Biochemist: The starting design is an antibody Fv against a Tevenvirinae phage protein.

The target: MTDITKQELVWITPIEYADRYIVSAANRYFKADGSELIIPCVRHYSREHHHIIDLLLESGQIQSKMAYDLNQGFIDQYSNYWTRKEALIIATNANQIGRHRPKTWPEDELFSEDLY

The starting heavy and light chains: VH: EVQLQESGPSLVKPSQTLSLTCSVTGDSVRSNPWSWIRKFPGNKLEYMGYINSEGDTSYHPSLKSRISITRDTSKNQYYLQLNSVTTEDTATYYCASGDLGVWGAGTTVTVSS VL: DIVLTQSPATLSVTPGDSVSLSCRASQSVYNVLHWYQQKSHESPRLLIKYVNELASGIPSRFSGSGSGTDFTLSINSVETEDFGMYFCQQDRDDPFTFGGGTKLEIK

Predicted complex (target, then binder):
Amino acid sequence: MTDITKQELVWITPIEYADRYIVSAANRYFKADGSELIIPCVRHYSREHHHIIDLLLESGQIQSKMAYDLNQGFIDQYSNYWTRKEALIIATNANQIGRHRPKTWPEDELFSEDLY
Amino acid sequence: EVQLQESGPSLVKPSQTLSLTCSVTGDSVRSNPWSWIRKFPGNKLEYMGYINSEGDTSYHPSLKSRISITRDTSKNQYYLQLNSVTTEDTATYYCASGDLGVWGAGTTVTVSS
Amino acid sequence: DIVLTQSPATLSVTPGDSVSLSCRASQSVYNVLHWYQQKSHESPRLLIKYVNELASGIPSRFSGSGSGTDFTLSINSVETEDFGMYFCQQDRDDPFTFGGGTKLEIK
């Protein structure tokens, strides 16, 4: 899967971006039937998150211990999931970037350290 | 398309430190966990450890006292350092993405006097 | 450490045969079990992730099954390009571990 480009983001209207705010980091997991389970987290590899993941694995609710690649993302105030690149656009439009420190590298992806 | 390339010496003397570099293209080294794996003569694979997106590491217990995995985000590289090597560390070393879906070509390191 | 025991160590078959490769875990890894193929002088290639999800570009003659401690990789109608080493791998618990491998060779 290629990185989200400016062309791909054109499907998301400007009004959708202008009306959104990033609330939390989140990992995207998949259930056995292929449906998503989005789990908010403080950081993508937080210790508290791992205990929850262990319980979900034991009960068969998710199929993987860790989230990788585009499955390390963020959620907005409407509970919609966004990748790091998409979430950066949303957070930038909502003036959540650069308030107390410079944007961290790489410049084209959002990291939880960019927000808190 | 993520690509990984190992570089480093092919011969290291016992008691010295083995240092390898993995150069990553097509992805940011900060945006994913990254792994080191080695294959011994006889086709035995050993997962050595990873460095995650937060910079935290996890190491195989048998290597914990002598292994270090680090990264340099400005060069988009991550590194393996294995101290106090012996002939038992002779292996082909691979870097790989955290989910082990993409692997480098591997580099064979021989530990010999 | 979770030990993955693969059997048999070597499996000799004729192209066209159907085969099953076994991987047994010393304790439950739930569904966090993956399969890799490695041919001579190549890097390992991911075949199947999470027990039964074919990786991109992997032919449908490969399939996986199992859960908990007992897992199987199946190859329906072996092709000449399938000969090589097969490894299972778990990343449910640290340290992540590989099985000892099964060599699939021509009879």

How does it sit?

Structural biologist: The structures and binding effects here all come from computation rather than measurement. Numbering runs sequentially along each chain. The heavy-chain loops cover target Tyr45, Tyr68 and the stretch from Thr104 to Glu113, while the light-chain loops lie along target Asp54 to Lys65. This design is our initial template, the running best against which each candidate is compared.

Biochemist: What does light-chain R92M do?

Structural biologist: Arg92, in CDR-L3, forms a salt bridge with target Asp54, rests on Leu57 and hydrogen-bonds through its backbone to Lys65, a like charge. The mutation is predicted to impair binding, and no reliable pose emerges. Losing the salt bridge may matter in this background.

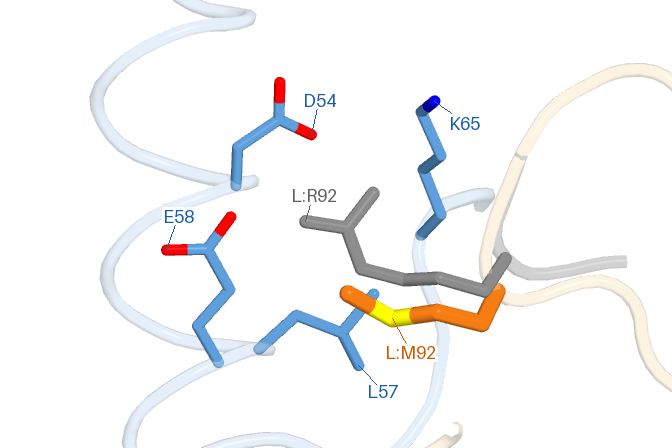
Light-chain R92M near target Asp54, Leu57 and Lys65, with the old side chain gray, the new one orange and target residues blue. Dashes in these pictures mark polar contacts in a single prediction; a bond that most other predictions lack is treated as absent in the text.

Biochemist: And R92M together with heavy-chain P33F?

Structural biologist: Pro33, in CDR-H1, lies against target Tyr45 and Tyr68. The pair is predicted to bind much more tightly and becomes the template. Phe33 keeps both tyrosines and adds Met66, while Met92 retains Leu57 and a backbone bond to Lys65. Since R92M alone ranks lower, Phe33 probably drives the gain by filling this hydrophobic patch.

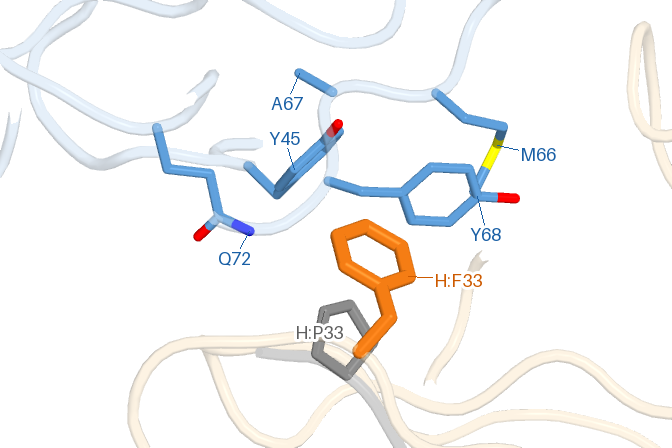
Heavy-chain P33F beside target Tyr45, Met66 and Tyr68.

Biochemist: What about heavy-chain R30P with S53P?

Structural biologist: Arg30 hydrogen-bonds to target Thr104 and the Trp105 backbone, lies against Trp105 and Phe111, and pairs with Glu113. Ser53 hydrogen-bonds to target Gln72. This candidate ranks far lower, with no dependable pose. Prolines cannot supply those polar bonds and may distort the loops, though neither mutation can be blamed individually.

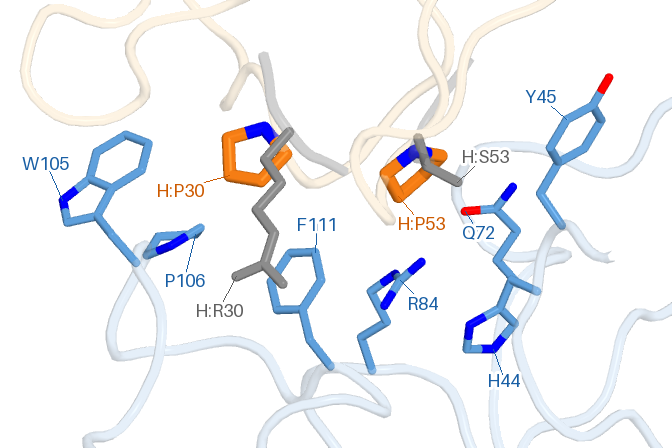
Heavy-chain R30P and S53P near target Gln72, Trp105 and Phe111.

Biochemist: How does light-chain F96L fare?

Structural biologist: Phe96, in CDR-L3, contacts target Met66. Leucine is predicted to be very damaging, leaving the pose uncertain. In this template, a smaller side chain may support Met66 less well.

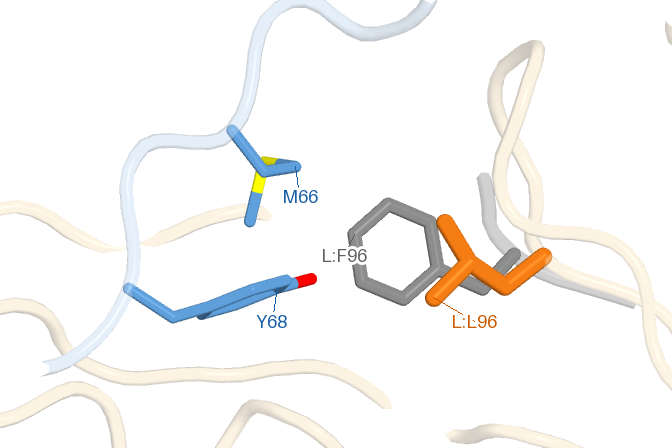
Light-chain F96L beside target Met66 and Tyr68.

Biochemist: Heavy-chain F33Y adds only a hydroxyl. What happens?

Structural biologist: Phe33 touches target Tyr45, Met66 and Tyr68. With tyrosine, the design is predicted to bind much more weakly. Tyr33 keeps the latter two but loses Tyr45, so the hydroxyl perhaps crowds a snug site.

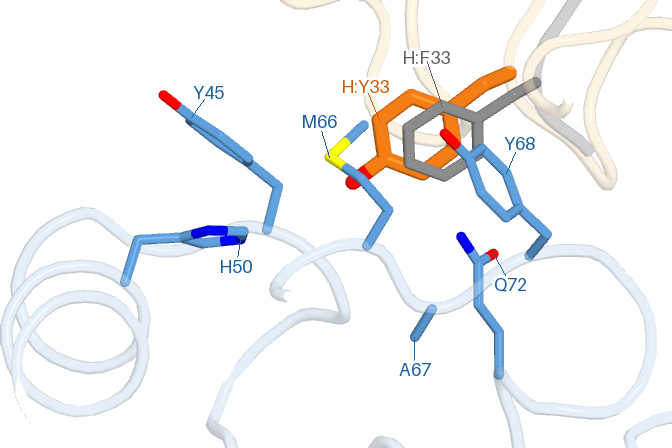
Heavy-chain F33Y among target Tyr45, Met66 and Tyr68.

Biochemist: Suppose we combine heavy-chain F33L and light-chain M92Y?

Structural biologist: Phe33 spans that same trio, and Met92 meets target Leu57 and the Lys65 backbone. Together the mutations are predicted to impair binding severely. Tyr92 keeps similar contacts, but both Leu33 and light-chain Phe96 lose Met66. Poorer packing there is a plausible cause, although the two effects are not separated.

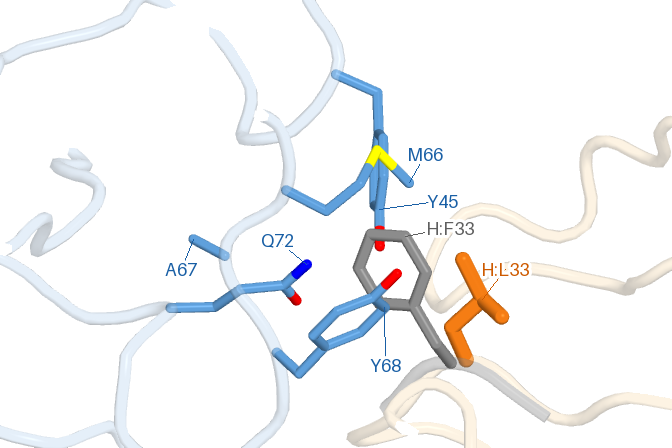
Heavy-chain F33L near target Tyr45, Met66 and Tyr68.

Biochemist: And light-chain N31G?

Structural biologist: Asn31, in CDR-L1, only grazes target Gln63. The candidate ranks lower. Glycine grazes it too, but neighbouring Tyr30 loses its hydrogen bond to the target's Leu57 backbone. Direct contacts explain little here; glycine may loosen the loop.

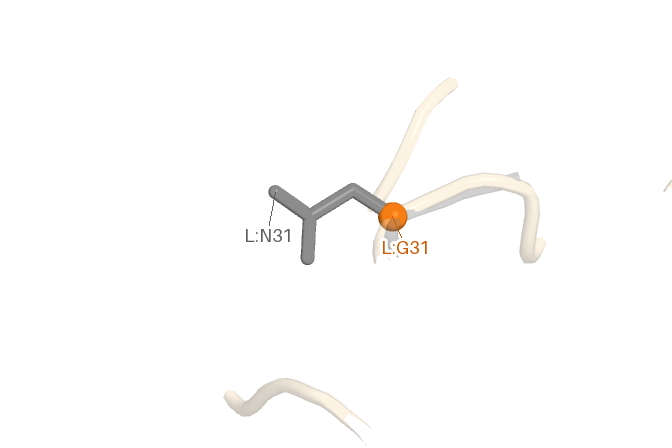
Light-chain N31G, with no target residue near enough to be drawn.

Biochemist: What comes of heavy-chain N52Y?

Structural biologist: Asn52, in CDR-H2, makes only slight contact with target Tyr45. Tyrosine is predicted to be advantageous and joins the template. Its ring lies against both Tyr45 and His50, and heavy-chain Ser53 trades its bond to target Gln72 for one to the His44 backbone. The added aromatic packing likely outweighs the hydrogen bonds lost nearby.

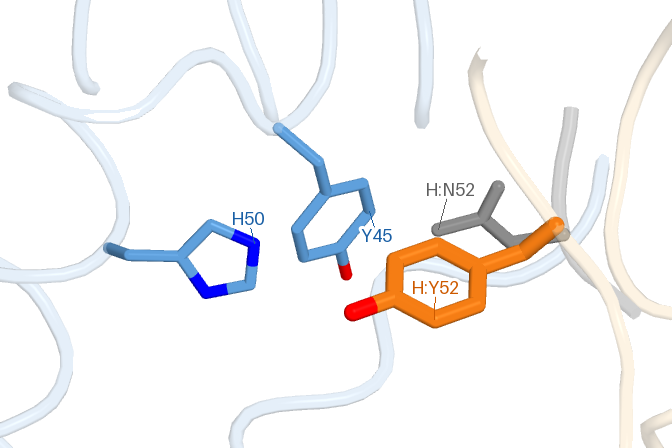
Heavy-chain N52Y beside target Tyr45 and His50.

Biochemist: What about heavy-chain D99E with light-chain F96Y?

Structural biologist: Asp99, in CDR-H3, rests against target Tyr68, and Phe96 against Met66. Predicted binding is far weaker, and no trustworthy pose remains. Both side chains grow, so crowding is possible, but either mutation could be responsible.

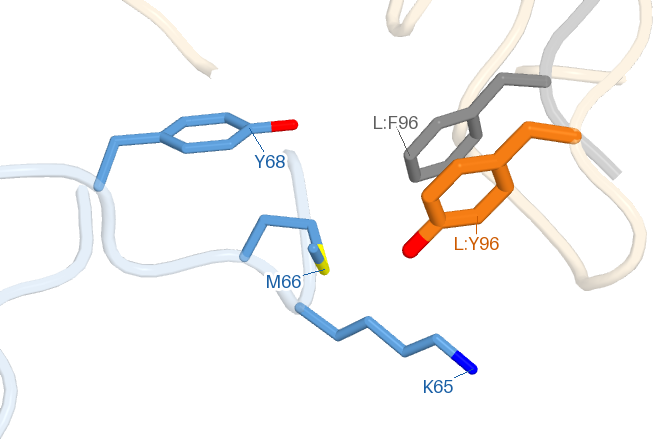
Light-chain F96Y near target Lys65, Met66 and Tyr68.

Biochemist: How about heavy-chain F33M?

Structural biologist: The phenylalanine still bridges target Tyr45, Met66 and Tyr68. Methionine ranks lower. It reaches all three, although adjacent Asn32 loses its hold on target Asp69. A flexible chain presumably fits between the tyrosines less well than a flat ring.

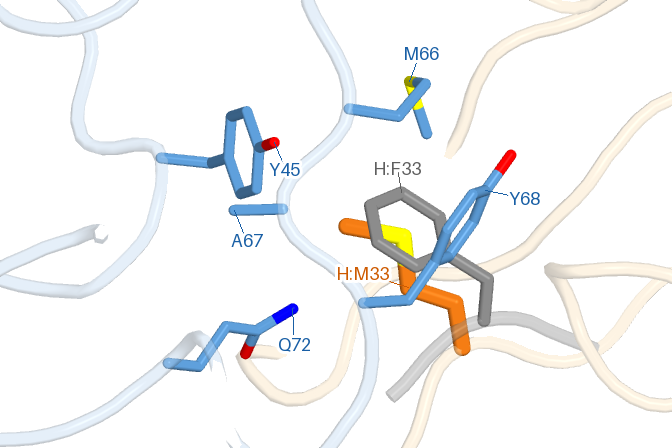
Heavy-chain F33M among target Tyr45, Met66 and Tyr68.

Biochemist: And heavy-chain Y52Q plus light-chain D91T?

Structural biologist: Tyr52 lies against target Tyr45 and His50, while Asp91 hydrogen-bonds to target Tyr68. The combination is predicted to be highly damaging and yields no credible pose. Removing the ring, the carboxylate or both could account for that.

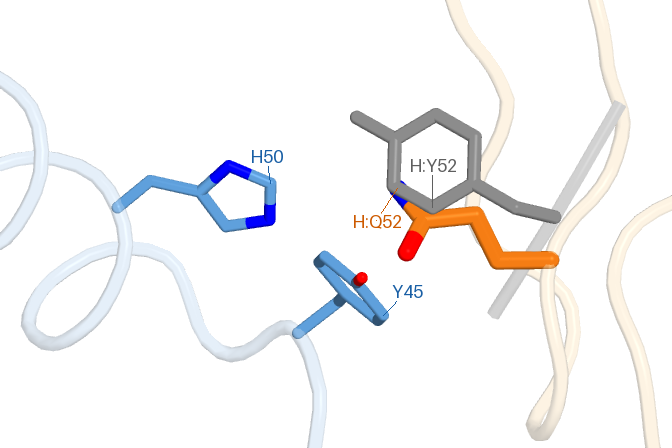
Heavy-chain Y52Q beside target Tyr45 and His50.

Biochemist: What does heavy-chain S31K do?

Structural biologist: Ser31, in CDR-H1, touches target Arg84 and Phe111. Lysine is predicted to improve binding, so the template takes it on. Lys31 keeps both contacts and adds a salt bridge to Glu109. Its length and positive charge seem to suit this acidic neighbourhood, despite Arg84.

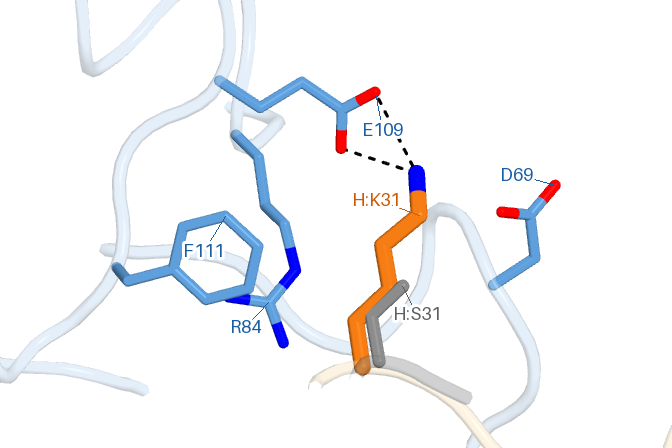
Heavy-chain S31K near target Asp69, Arg84, Glu109 and Phe111.

Biochemist: And arginine at heavy-chain position 52, Y52R?

Structural biologist: Tyr52 contacts target Tyr45 and His50, and in this template also hydrogen-bonds to His50. Arginine ranks far lower, without a reliable pose. The site appears to prefer an aromatic ring to a flexible, charged side chain.

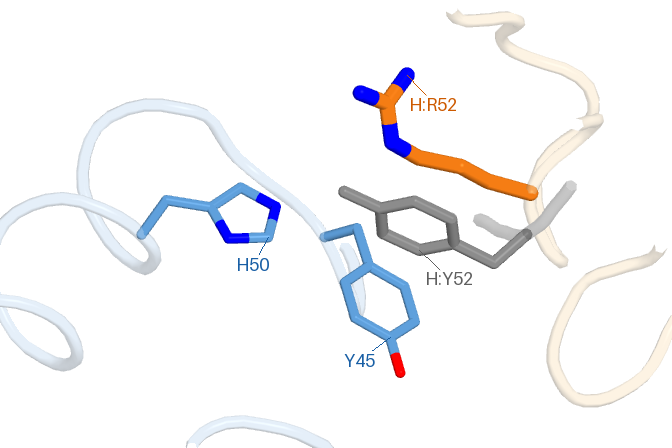
Heavy-chain Y52R beside target Tyr45 and His50.

Biochemist: What happens with heavy-chain F33L by itself?

Structural biologist: It replaces the ring touching target Tyr45, Met66 and Tyr68, and is predicted to impair binding greatly. Leu33 now loses Tyr45, whereas in the earlier pair it lost Met66. Leucine seems too short to cover the whole patch, and new hydrogen bonds from heavy-chain Glu54 do not compensate.

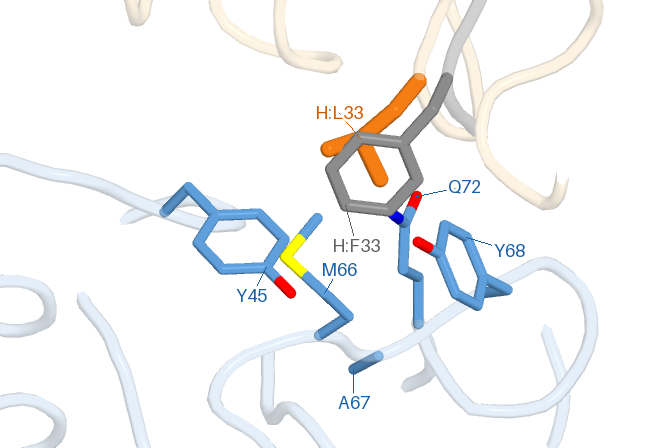
Heavy-chain F33L among target Tyr45, Met66 and Tyr68.

Biochemist: And heavy-chain F33E?

Structural biologist: Again the starting point is Phe33 against the target's two tyrosines and methionine. With glutamate, the design is predicted to bind far more weakly, and its placement is uncertain. Burying a charge in that hydrophobic patch is probably costly.

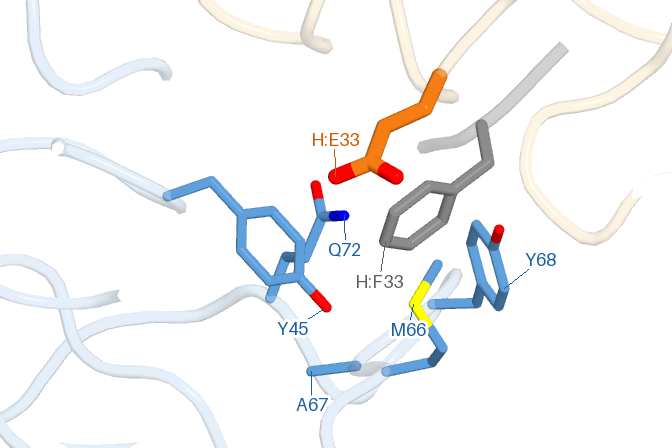
Heavy-chain F33E near target Tyr45, Met66 and Tyr68.

Biochemist: What about light-chain V32A together with F96L?

Structural biologist: Val32, in CDR-L1, sits against target Gln63 and Ser64, and Phe96 against Met66. The pair ranks higher and becomes the template. Both smaller residues only brush those partners, but light-chain Tyr30 regains its bond to the target's Leu57 backbone, and heavy-chain Lys31 adds a salt bridge to target Asp69. The extra room may let the Fv settle differently. F96L alone ranks far lower in an earlier template, so its effect seems to depend on context, and neither mutation can take sole credit.

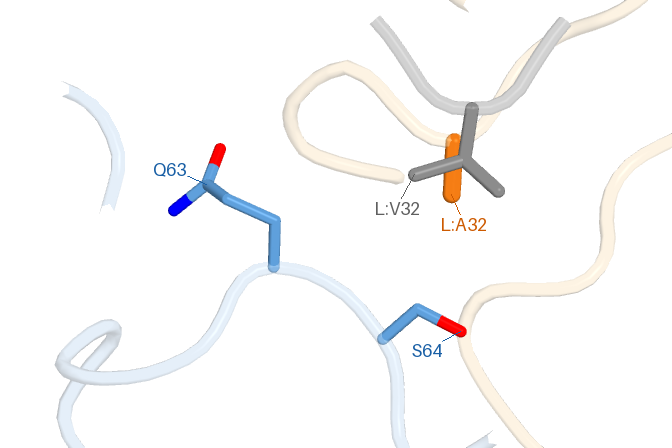
Light-chain V32A beside target Gln63 and Ser64.

Biochemist: Which design is best overall?

Structural biologist: That one, carrying heavy-chain S31K, P33F and N52Y with light-chain V32A, R92M and F96L. It ranks far higher than the start, and its predicted interface is confident.

Its sequences: VH: EVQLQESGPSLVKPSQTLSLTCSVTGDSVRKNFWSWIRKFPGNKLEYMGYIYSEGDTSYHPSLKSRISITRDTSKNQYYLQLNSVTTEDTATYYCASGDLGVWGAGTTVTVSS VL: DIVLTQSPATLSVTPGDSVSLSCRASQSVYNALHWYQQKSHESPRLLIKYVNELASGIPSRFSGSGSGTDFTLSINSVETEDFGMYFCQQDMDDPLTFGGGTKLEIK

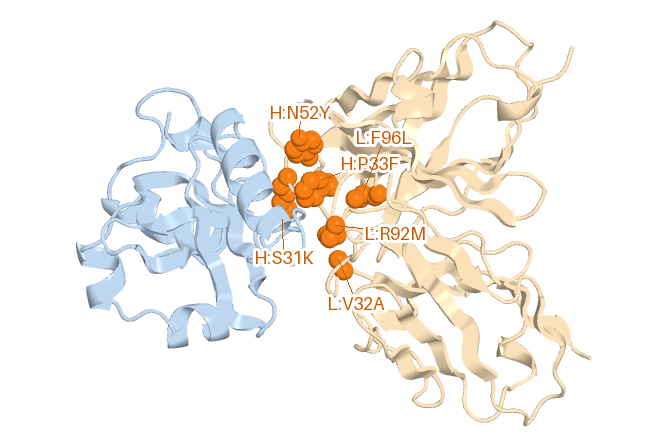
The final complex, with the target pale blue, the binder pale orange and side chains that differ from the start as orange spheres.

Biochemist: So what does this target want from a binder?

Structural biologist: The predictions favor aromatic packing around target Tyr45: phenylalanine at heavy-chain 33, also reaching Met66 and Tyr68, and tyrosine at heavy-chain 52, also reaching His50. They favor lysine at heavy-chain 31, facing target Asp69 and Glu109. Heavy-chain Arg30, paired with target Glu113, and light-chain Asp91, bonded to Tyr68, look worth keeping, though neither is changed alone. On the light chain, methionine at 92 against target Leu57 is favored in company with heavy-chain Phe33, and leucine at 96 alongside Ala32.

They disfavor tyrosine, leucine, methionine or glutamate at heavy-chain 33, arginine at heavy-chain 52, prolines at heavy-chain 30 and 53 together, and glycine at light-chain 31.